# Shaping a minibinder for the UPF0102 protein AD998_17770

The starting design is a helical minibinder of 94 residues, and it has no reliably predicted position on its target, the UPF0102 protein AD998_17770 from the Bacteroidota/Chlorobiota group. All structures and binding effects here are computed, so experiments might show something different.

Target sequence: MGKQKKNTLAKGLEQEQKALAFLENKGYTLLAQNYRYKKGEIDLIVQKENWIVFVEVRFRASNEFGYPEQTISASKKKLLLQTAEQYTYETAWQGNIRFDVVAILGDTLEHFEDAII

Starting binder: MLSEEEEREEEERFEELFREHFDKLKELLEEIKKKLEEGGATREDAERLAEEIEKMYEDEELRRGVKRFNGVIVLFVIIYYKIQLEKILEALEQ

Here is the predicted structure of the unmutated complex.
Amino acid sequence: MGKQKKNTLAKGLEQEQKALAFLENKGYTLLAQNYRYKKGEIDLIVQKENWIVFVEVRFRASNEFGYPEQTISASKKKLLLQTAEQYTYETAWQGNIRFDVVAILGDTLEHFEDAII
Amino acid sequence: MLSEEEEREEEERFEELFREHFDKLKELLEEIKKKLEEGGATREDAERLAEEIEKMYEDEELRRGVKRFNGVIVLFVIIYYKIQLEKILEALEQ
Repeated sequence: MGKQKKNTLAKGLEQEQKALAFLENKGYTLLAQNYRYKKGEIDLIVQKENWIVFVEVRFRASNEFGYPEQTISASKKKLLLQTAEQYTYETAWQGNIRFDVVAILGDTLEHFEDAII
Repeated sequence: MLSEEEEREEEERFEELFREHFDKLKELLEEIKKKLEEGGATREDAERLAEEIEKMYEDEELRRGVKRFNGVIVLFVIIYYKIQLEKILEALEQ
């Protein structure tokens, strides 16, 4: 167990908190964080008006930008959909849903609405 | 409903469209950085970069491909070039 693995987990949580603060400043309210169903996990579930938004947070340090594969895999996308469907079932949500990405490159954050499904 | 071959062809088109945007941005940024070093960069250069970033952001076919083929790299490219644009604008103001 190296410090590097623990630091990576802490960095991931730090980036999720930055994304949450940004979304809260845009008027979103946190409903759940790191919601899990079976093998799927959704980083943030937030609400604004009649929208529940399932948010994936992606982070890259500024010096790590390159050309490697930067996709949400087909299997991950399927798990996201299954997990979101479970959440809407459990909460009996009948409003709108959307899947967004918050991308963080170094210290710069951008919110991309409707970017996954 | 698309066949597996048609799906692969559409993914290849998405990747090609992304590469076209990326290559244009890369070439333009390299040109502007050279002009900055030589003292010849202008606000028009920054406006050209901003326009190309906007074209990529608003490309509907590219946006549909991001969703369909899980092309999150497109989003990071947009952020990267927005950062470079801000650096260029700061350099021009001094």

Each mutant is built from the incumbent, the best design so far, and compared with it. Mutated residues always belong to the binder.

## The binder's helical surfaces

What happens on changing glutamate 86 to lysine, in helix 4? Predicted binding stays about the same. Neither version docks convincingly, so there are no contacts to interpret, and the starting design remains the incumbent.

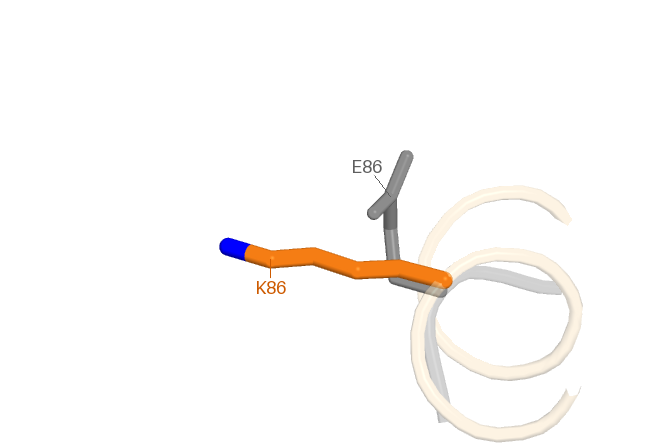
Glutamate 86 to lysine, with no target residue near enough to draw; close-ups show old side chains in gray, new ones in orange and target residues in blue. Dashes in these pictures mark polar contacts in a single prediction; a bond that most other predictions lack is treated as absent in the text.

How does the binder fare with phenylalanine 18 to histidine, phenylalanine 69 to proline, valine 77 to proline and tyrosine 80 to glutamate? It comes out behind in the prediction, and the mutations are dropped. Its placement is still uncertain, so contacts offer no explanation. Prolines in helices 3 and 4 may disturb the fold, since proline cannot donate a backbone hydrogen bond.

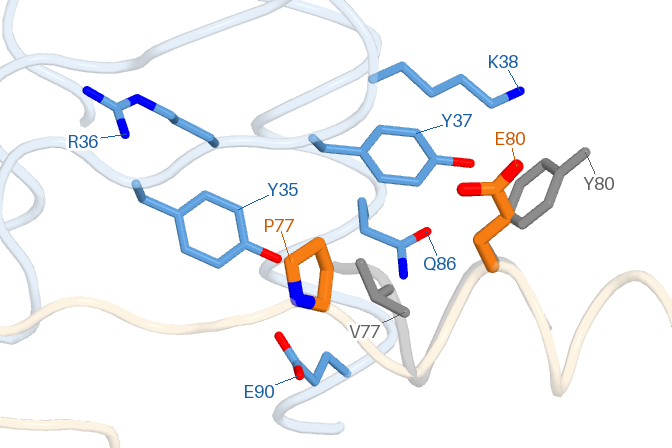
Valine 77 to proline and tyrosine 80 to glutamate near target Tyr35, Arg36, Tyr37 and Lys38, with the old binder laid onto the new pose.

What about isoleucine 73 to glutamate with phenylalanine 76 to glutamate, both in helix 4? This mutant is predicted to bind better and becomes the incumbent. A defined interface appears: Glu73 forms a salt bridge with target Arg58 and touches Pro68, while Glu76 bridges to target Arg58 and Arg60 and rests against Phe65. Carboxylates probably suit this positive patch better than hydrophobic groups, though the two mutations share the credit.

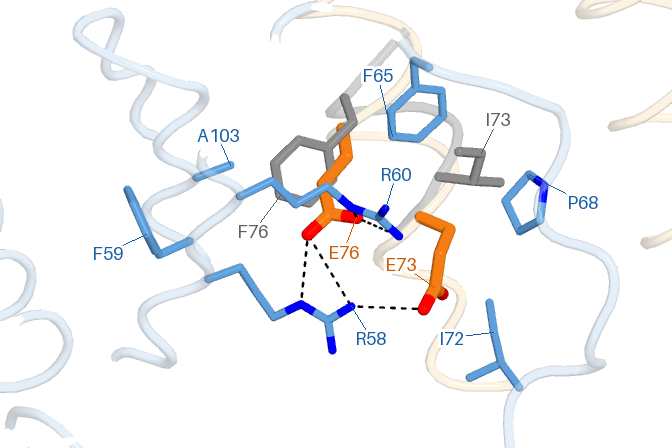
Isoleucine 73 to glutamate and phenylalanine 76 to glutamate beside target Arg58, Arg60, Phe65 and Pro68.

Does it matter if we change arginine 68 to glutamine in helix 3 and isoleucine 83 to alanine in helix 4? The prediction hardly moves, and the incumbent stands. Either residue at 68 only grazes target Lys77. Ala83 keeps isoleucine's contact with target Thr108 but loses Leu105, suggesting that bulk is dispensable here.

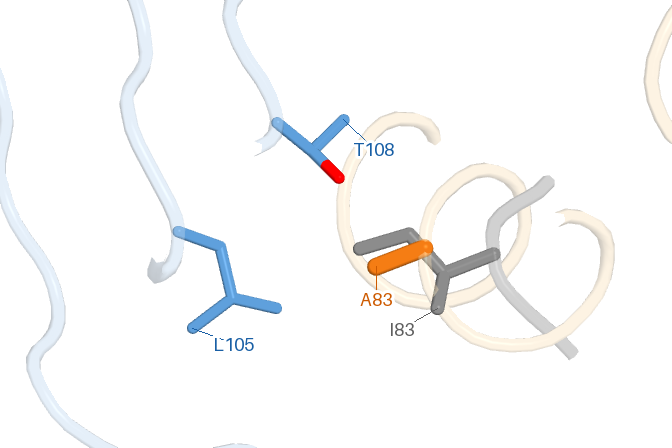
Isoleucine 83 to alanine near target Leu105 and Thr108.

## Helix 1 and the target's Ile72 loop

What is the effect of glutamate 11 to phenylalanine, in helix 1? The mutation is predicted to stabilize the complex and is kept. Glutamate scarcely reached target Ile72, whereas the ring packs against it, plausibly a better match for that nonpolar side chain. Binder Phe18 also shifts from target Tyr67 to Ile72.

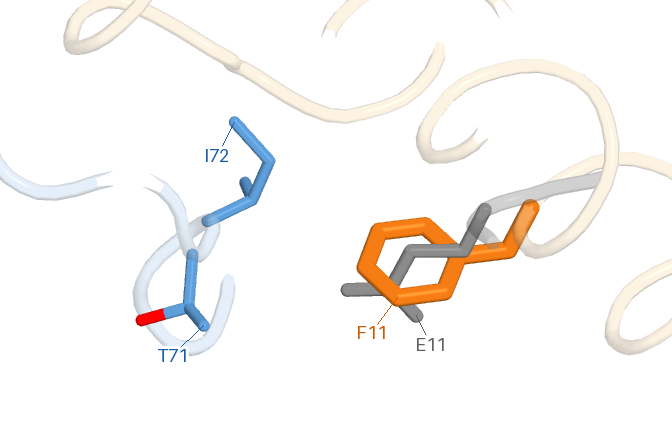
Glutamate 11 to phenylalanine beside target Thr71 and Ile72.

How do phenylalanine 11 to isoleucine and phenylalanine 14 to leucine compare, in the same helix? They come out about level in the prediction and are not adopted. Both rings lay against target Ile72, and both smaller replacements only brush it. New contacts from binder Glu15 to target Thr71 and Ile72 may compensate.

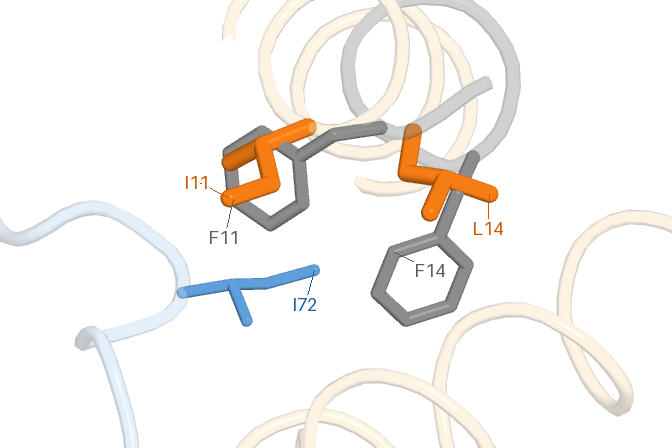
Phenylalanine 11 to isoleucine and phenylalanine 14 to leucine next to target Ile72.

## Helix 4 and the target's strands

What follows from valine 72 to isoleucine with isoleucine 79 to valine? The mutant is expected to be a stronger binder and takes over as incumbent. Binder Ile72 keeps valine's contact with target Arg58 and also reaches Glu56 and Val101. Val79 gives up target Ala103 but retains Leu105, Glu110 and Phe112. Fuller packing at 72 is a plausible cause, although neither mutation is tested alone.

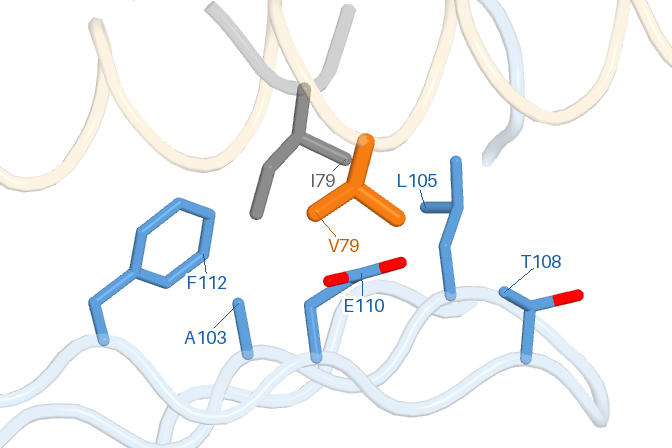
Isoleucine 79 to valine among target Ala103, Leu105, Thr108, Glu110 and Phe112.

Where do glutamate 76 to isoleucine and lysine 82 to tyrosine leave the design? It is a far poorer predicted binder and is discarded. Ile76 touches target Arg58 and Ala103 but cannot form the salt bridges to Arg58 and Arg60. Tyr82 loses lysine's bridge to target Glu110 and finds no lasting partner. Both losses may contribute, even though binder Glu73 picks up target Arg60.

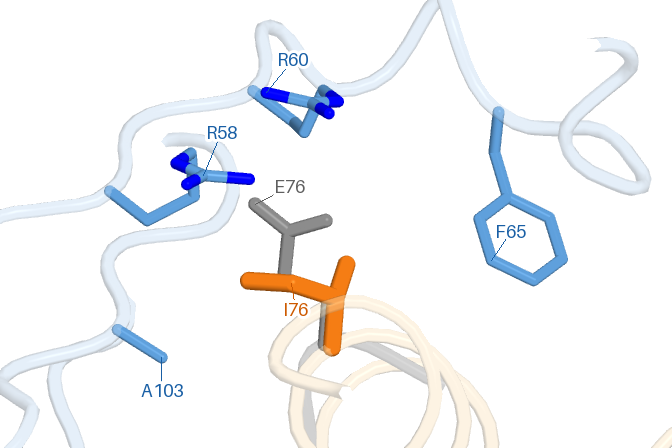
Glutamate 76 to isoleucine near target Arg58, Arg60, Phe65 and Ala103.

What happens with phenylalanine 14 to leucine in helix 1 and isoleucine 83 to serine in helix 4? The pair comes out ahead in the prediction and is carried forward. Phe14 has no stable contact in the incumbent, while Leu14 settles against target Ile72. Ser83 loses target Leu105 but hydrogen-bonds to Thr108, something neither isoleucine nor alanine can do with its side chain. Either gain could be responsible.

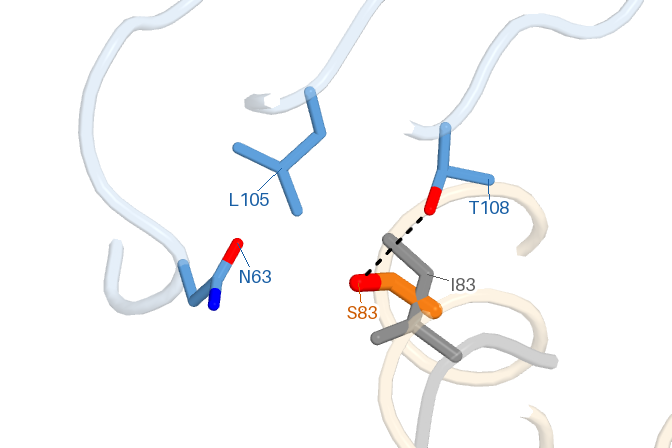
Isoleucine 83 to serine near target Asn63, Leu105 and Thr108.

And glutamate 76 to lysine, on its own? This mutant is predicted to bind much worse and is set aside. Glutamate paired with target Arg58 and Arg60; with lysine, the binder no longer has a dependable placement. Positive charge facing these arginines probably repels them, and this single mutation shows how much the prediction depends on position 76.

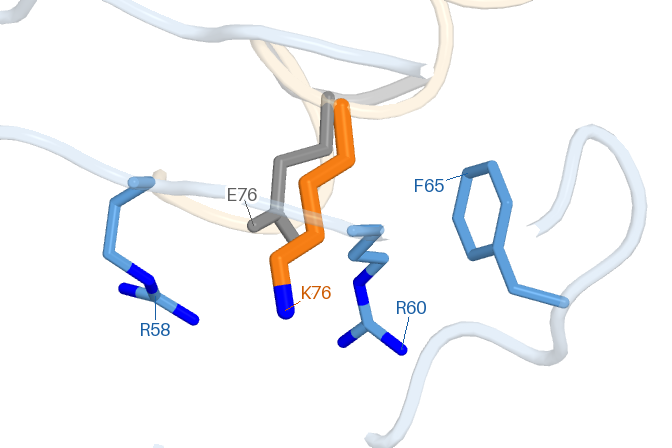
Glutamate 76 to lysine near target Arg58, Arg60 and Phe65, with the mutant laid onto the earlier design's pose.

## Helices 2 and 3 and their neighbors

What do lysine 55 to arginine and tyrosine 57 to arginine do, in helix 2? Predicted binding is essentially unchanged, so neither is retained. Position 55 stays clear of the target. Arg57 preserves tyrosine's packing on target Phe112 and adds a salt bridge to Glu110, yet that brings no evident net gain.

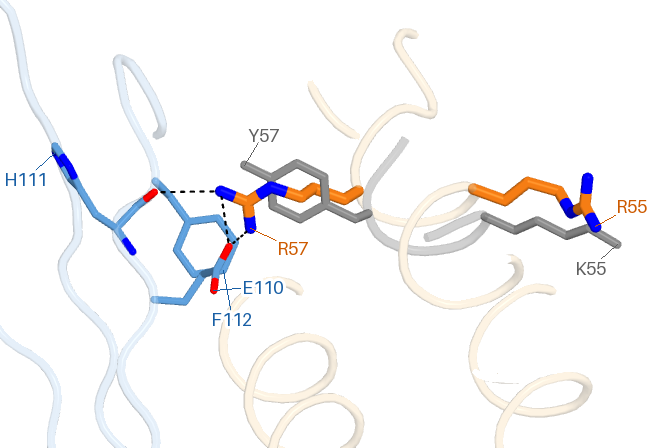
Tyrosine 57 to arginine and lysine 55 to arginine, with target Glu110, His111 and Phe112.

How does the complex respond to arginine 68 to tyrosine in helix 3 with glutamate 76 to aspartate in helix 4? These mutations are predicted to destabilize it greatly and are dropped. The incumbent has a backbone hydrogen bond between binder Arg68 and target Lys77, plus the salt bridges from Glu76; the mutant cannot be placed with confidence. Aspartate keeps the charge but may be too short, although the tyrosine could also be responsible.

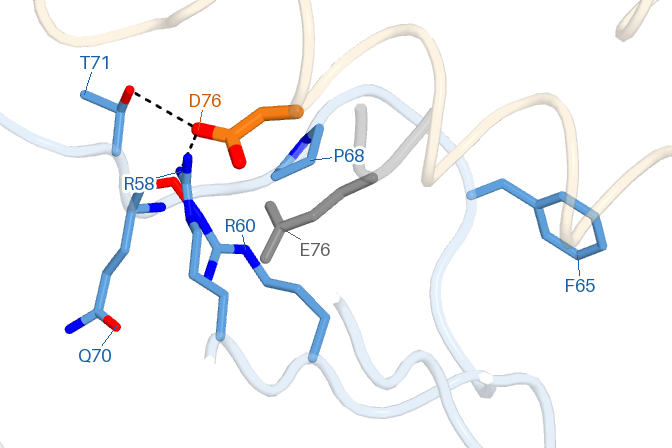
Glutamate 76 to aspartate near target Arg58, Arg60, Phe65 and Gln70.

What about tyrosine 57 to arginine with glycine 71 to alanine, in the loop before helix 4? The result is a better predicted binder and the new incumbent. Arg57 again meets target Glu110 and Phe112, and now hydrogen-bonds to the backbone of His111. Like glycine, Ala71 skims target Ile72, but it also grazes Ser73, while binder Phe69 gains a backbone hydrogen bond with target Ser75. Since Arg57 brought no clear gain earlier, alanine may help by stiffening the loop, alone or in cooperation with it.

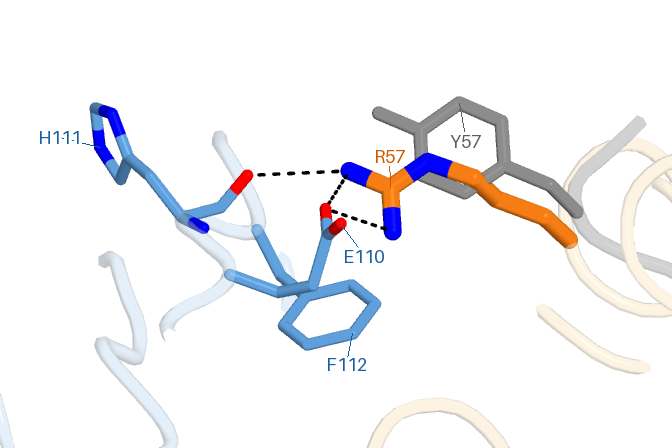
Tyrosine 57 to arginine beside target Glu110, His111 and Phe112.

What comes of alanine 71 to glycine together with serine 83 to isoleucine? The mutant is expected to be a weaker binder, so Ala71 and Ser83 stay. Gly71 no longer reaches target Ser73, and Ile83 touches target Thr108 as serine did, but has no hydroxyl to offer. Binder Arg57 also loses target His111 and Phe112. A looser loop could explain this, though the two reversions cannot be separated.

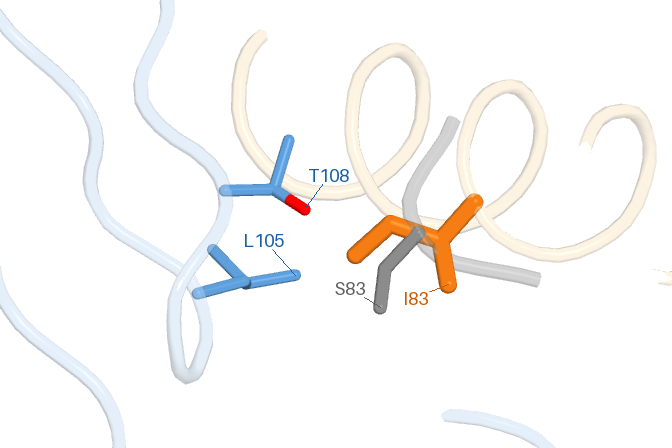
Serine 83 to isoleucine near target Leu105 and Thr108.

## Helix 1, the loop and helix 4

Does glutamate 9 to lysine, in helix 1, change anything? The mutant roughly ties in the prediction and is not kept. Neither residue holds a contact with the target, which probably explains why the charge reversal is tolerated.

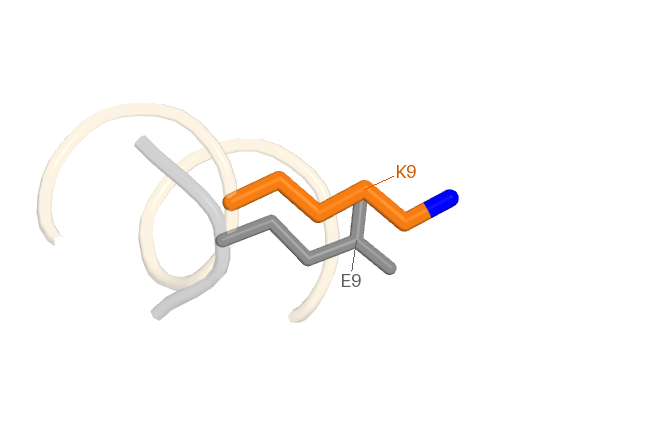
Glutamate 9 to lysine, with no target residue close enough to draw.

How do leucine 14 to isoleucine in helix 1 and asparagine 70 to aspartate in the loop fare? They are predicted to bind worse, and the incumbent holds. Ile14 makes only glancing contact with target Ile72, where leucine packed. Asp70 keeps asparagine's contacts with target Ile116 and Ile117 and touches Lys77, but the backbone hydrogen bonds from binder positions 69 and 70 to target Ser75 disappear. Poorer fit at either site may be the cause.

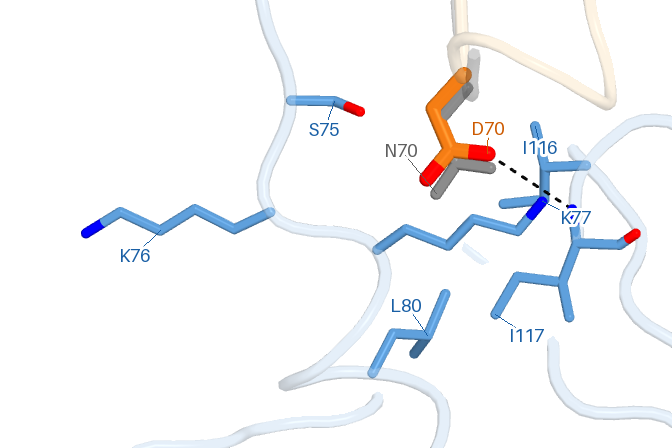
Asparagine 70 to aspartate among target Ser75, Lys77, Ile116 and Ile117.

What is the result of leucine 14 to phenylalanine with isoleucine 72 to tryptophan, at the start of helix 4? The mutant comes out far behind in the prediction and is rejected. Phe14 loses target Ile72. Trp72 keeps target Arg58 and Ile116 but trades Val101 for Glu56. Binder Phe11 and Arg68 lose contacts too, so the double ring may push the partners apart, though Phe14 may share the blame.

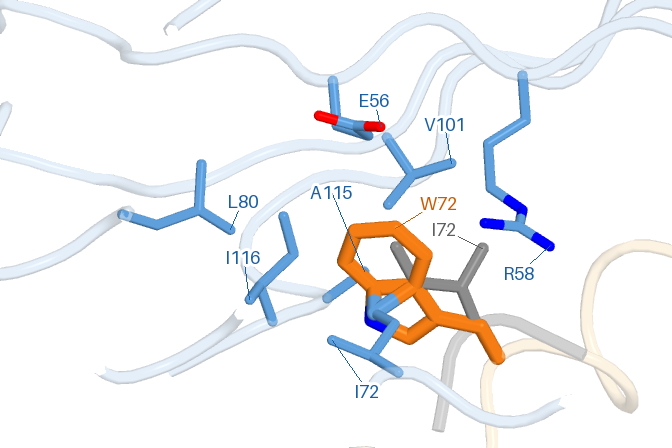
Isoleucine 72 to tryptophan among target Glu56, Arg58, Val101 and Ile116.

What happens with phenylalanine 22 to valine in helix 1, plus isoleucine 72 to tyrosine, valine 79 to threonine and tyrosine 80 to alanine in helix 4? This combination is predicted to bind better and becomes the incumbent. Tyr72 keeps target Arg58, Val101 and Ile116 and adds Glu56 and Ser75, so a single ring with a polar tip seems to fit. Val22 maintains contact with target Pro68. Thr79 retains target Ala103, Thr108 and Glu110 but leaves Leu105 and Phe112, while Ala80 touches target Tyr67 instead of Phe65 and Leu105. No one mutation can be singled out.

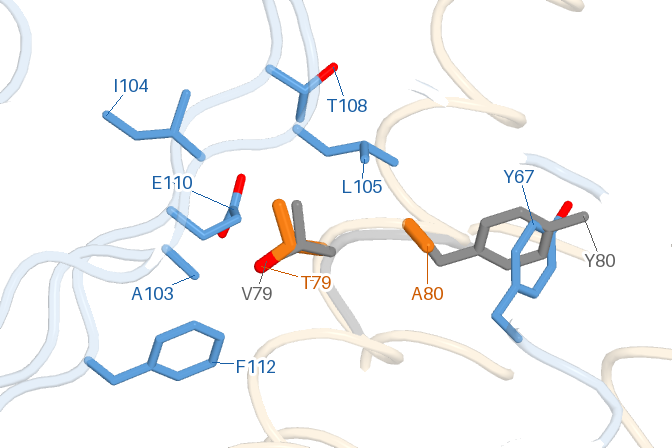
Valine 79 to threonine and tyrosine 80 to alanine near target Tyr67, Ala103, Leu105, Thr108 and Glu110.

## What the target wants

That last mutant is the best design overall, a far better predicted binder than the start, with a confidently modelled interface.

Final binder: MLSEEEEREEFERLEELFREHVDKLKELLEEIKKKLEEGGATREDAERLAEEIEKMREDEELRRGVKRFNAYEVLEVITAYKSQLEKILEALEQ

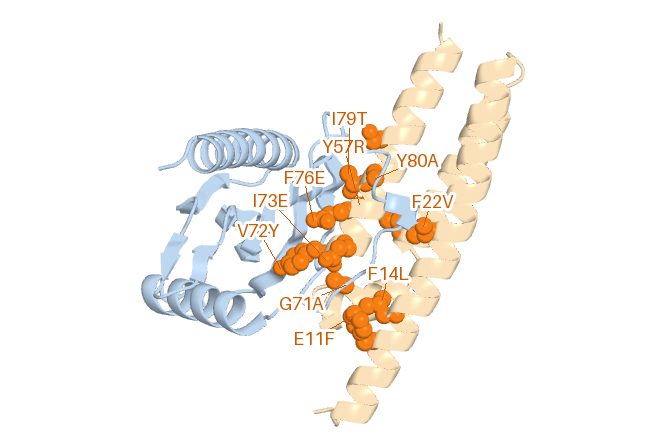
The final complex, with the target in pale blue, the binder in pale orange and side chains that differ from the start as orange spheres.

Above all, the predictions favor glutamate at binder position 76, facing target Arg58 and Arg60. It arrived with Glu73, which ends up hydrogen-bonded to target Ser73. They also favor a hydrophobic cover for target Ile72, supplied by binder Phe11, Leu14 and Phe18, with the phenylalanine at 11 supported by a single mutation.

Evidence from combined mutations points to isoleucine or tyrosine at binder position 72, against target Arg58 and Val101, and to small side chains at 79 and 83, with serine hydrogen-bonding to target Thr108. It also supports binder Arg57, facing target Glu110, when paired with Ala71. Binder residues 67 to 70 make backbone hydrogen bonds to target Ser75 and Lys77 that appear worth preserving.

The clearest thing to avoid is lysine at binder position 76. Isoleucine or aspartate there, and tryptophan at 72, appear only in much weaker predicted binders, though always alongside another mutation. Helix prolines and aspartate at 70 are similarly suspect, while changing the charge at position 9, away from the target, has little predicted effect.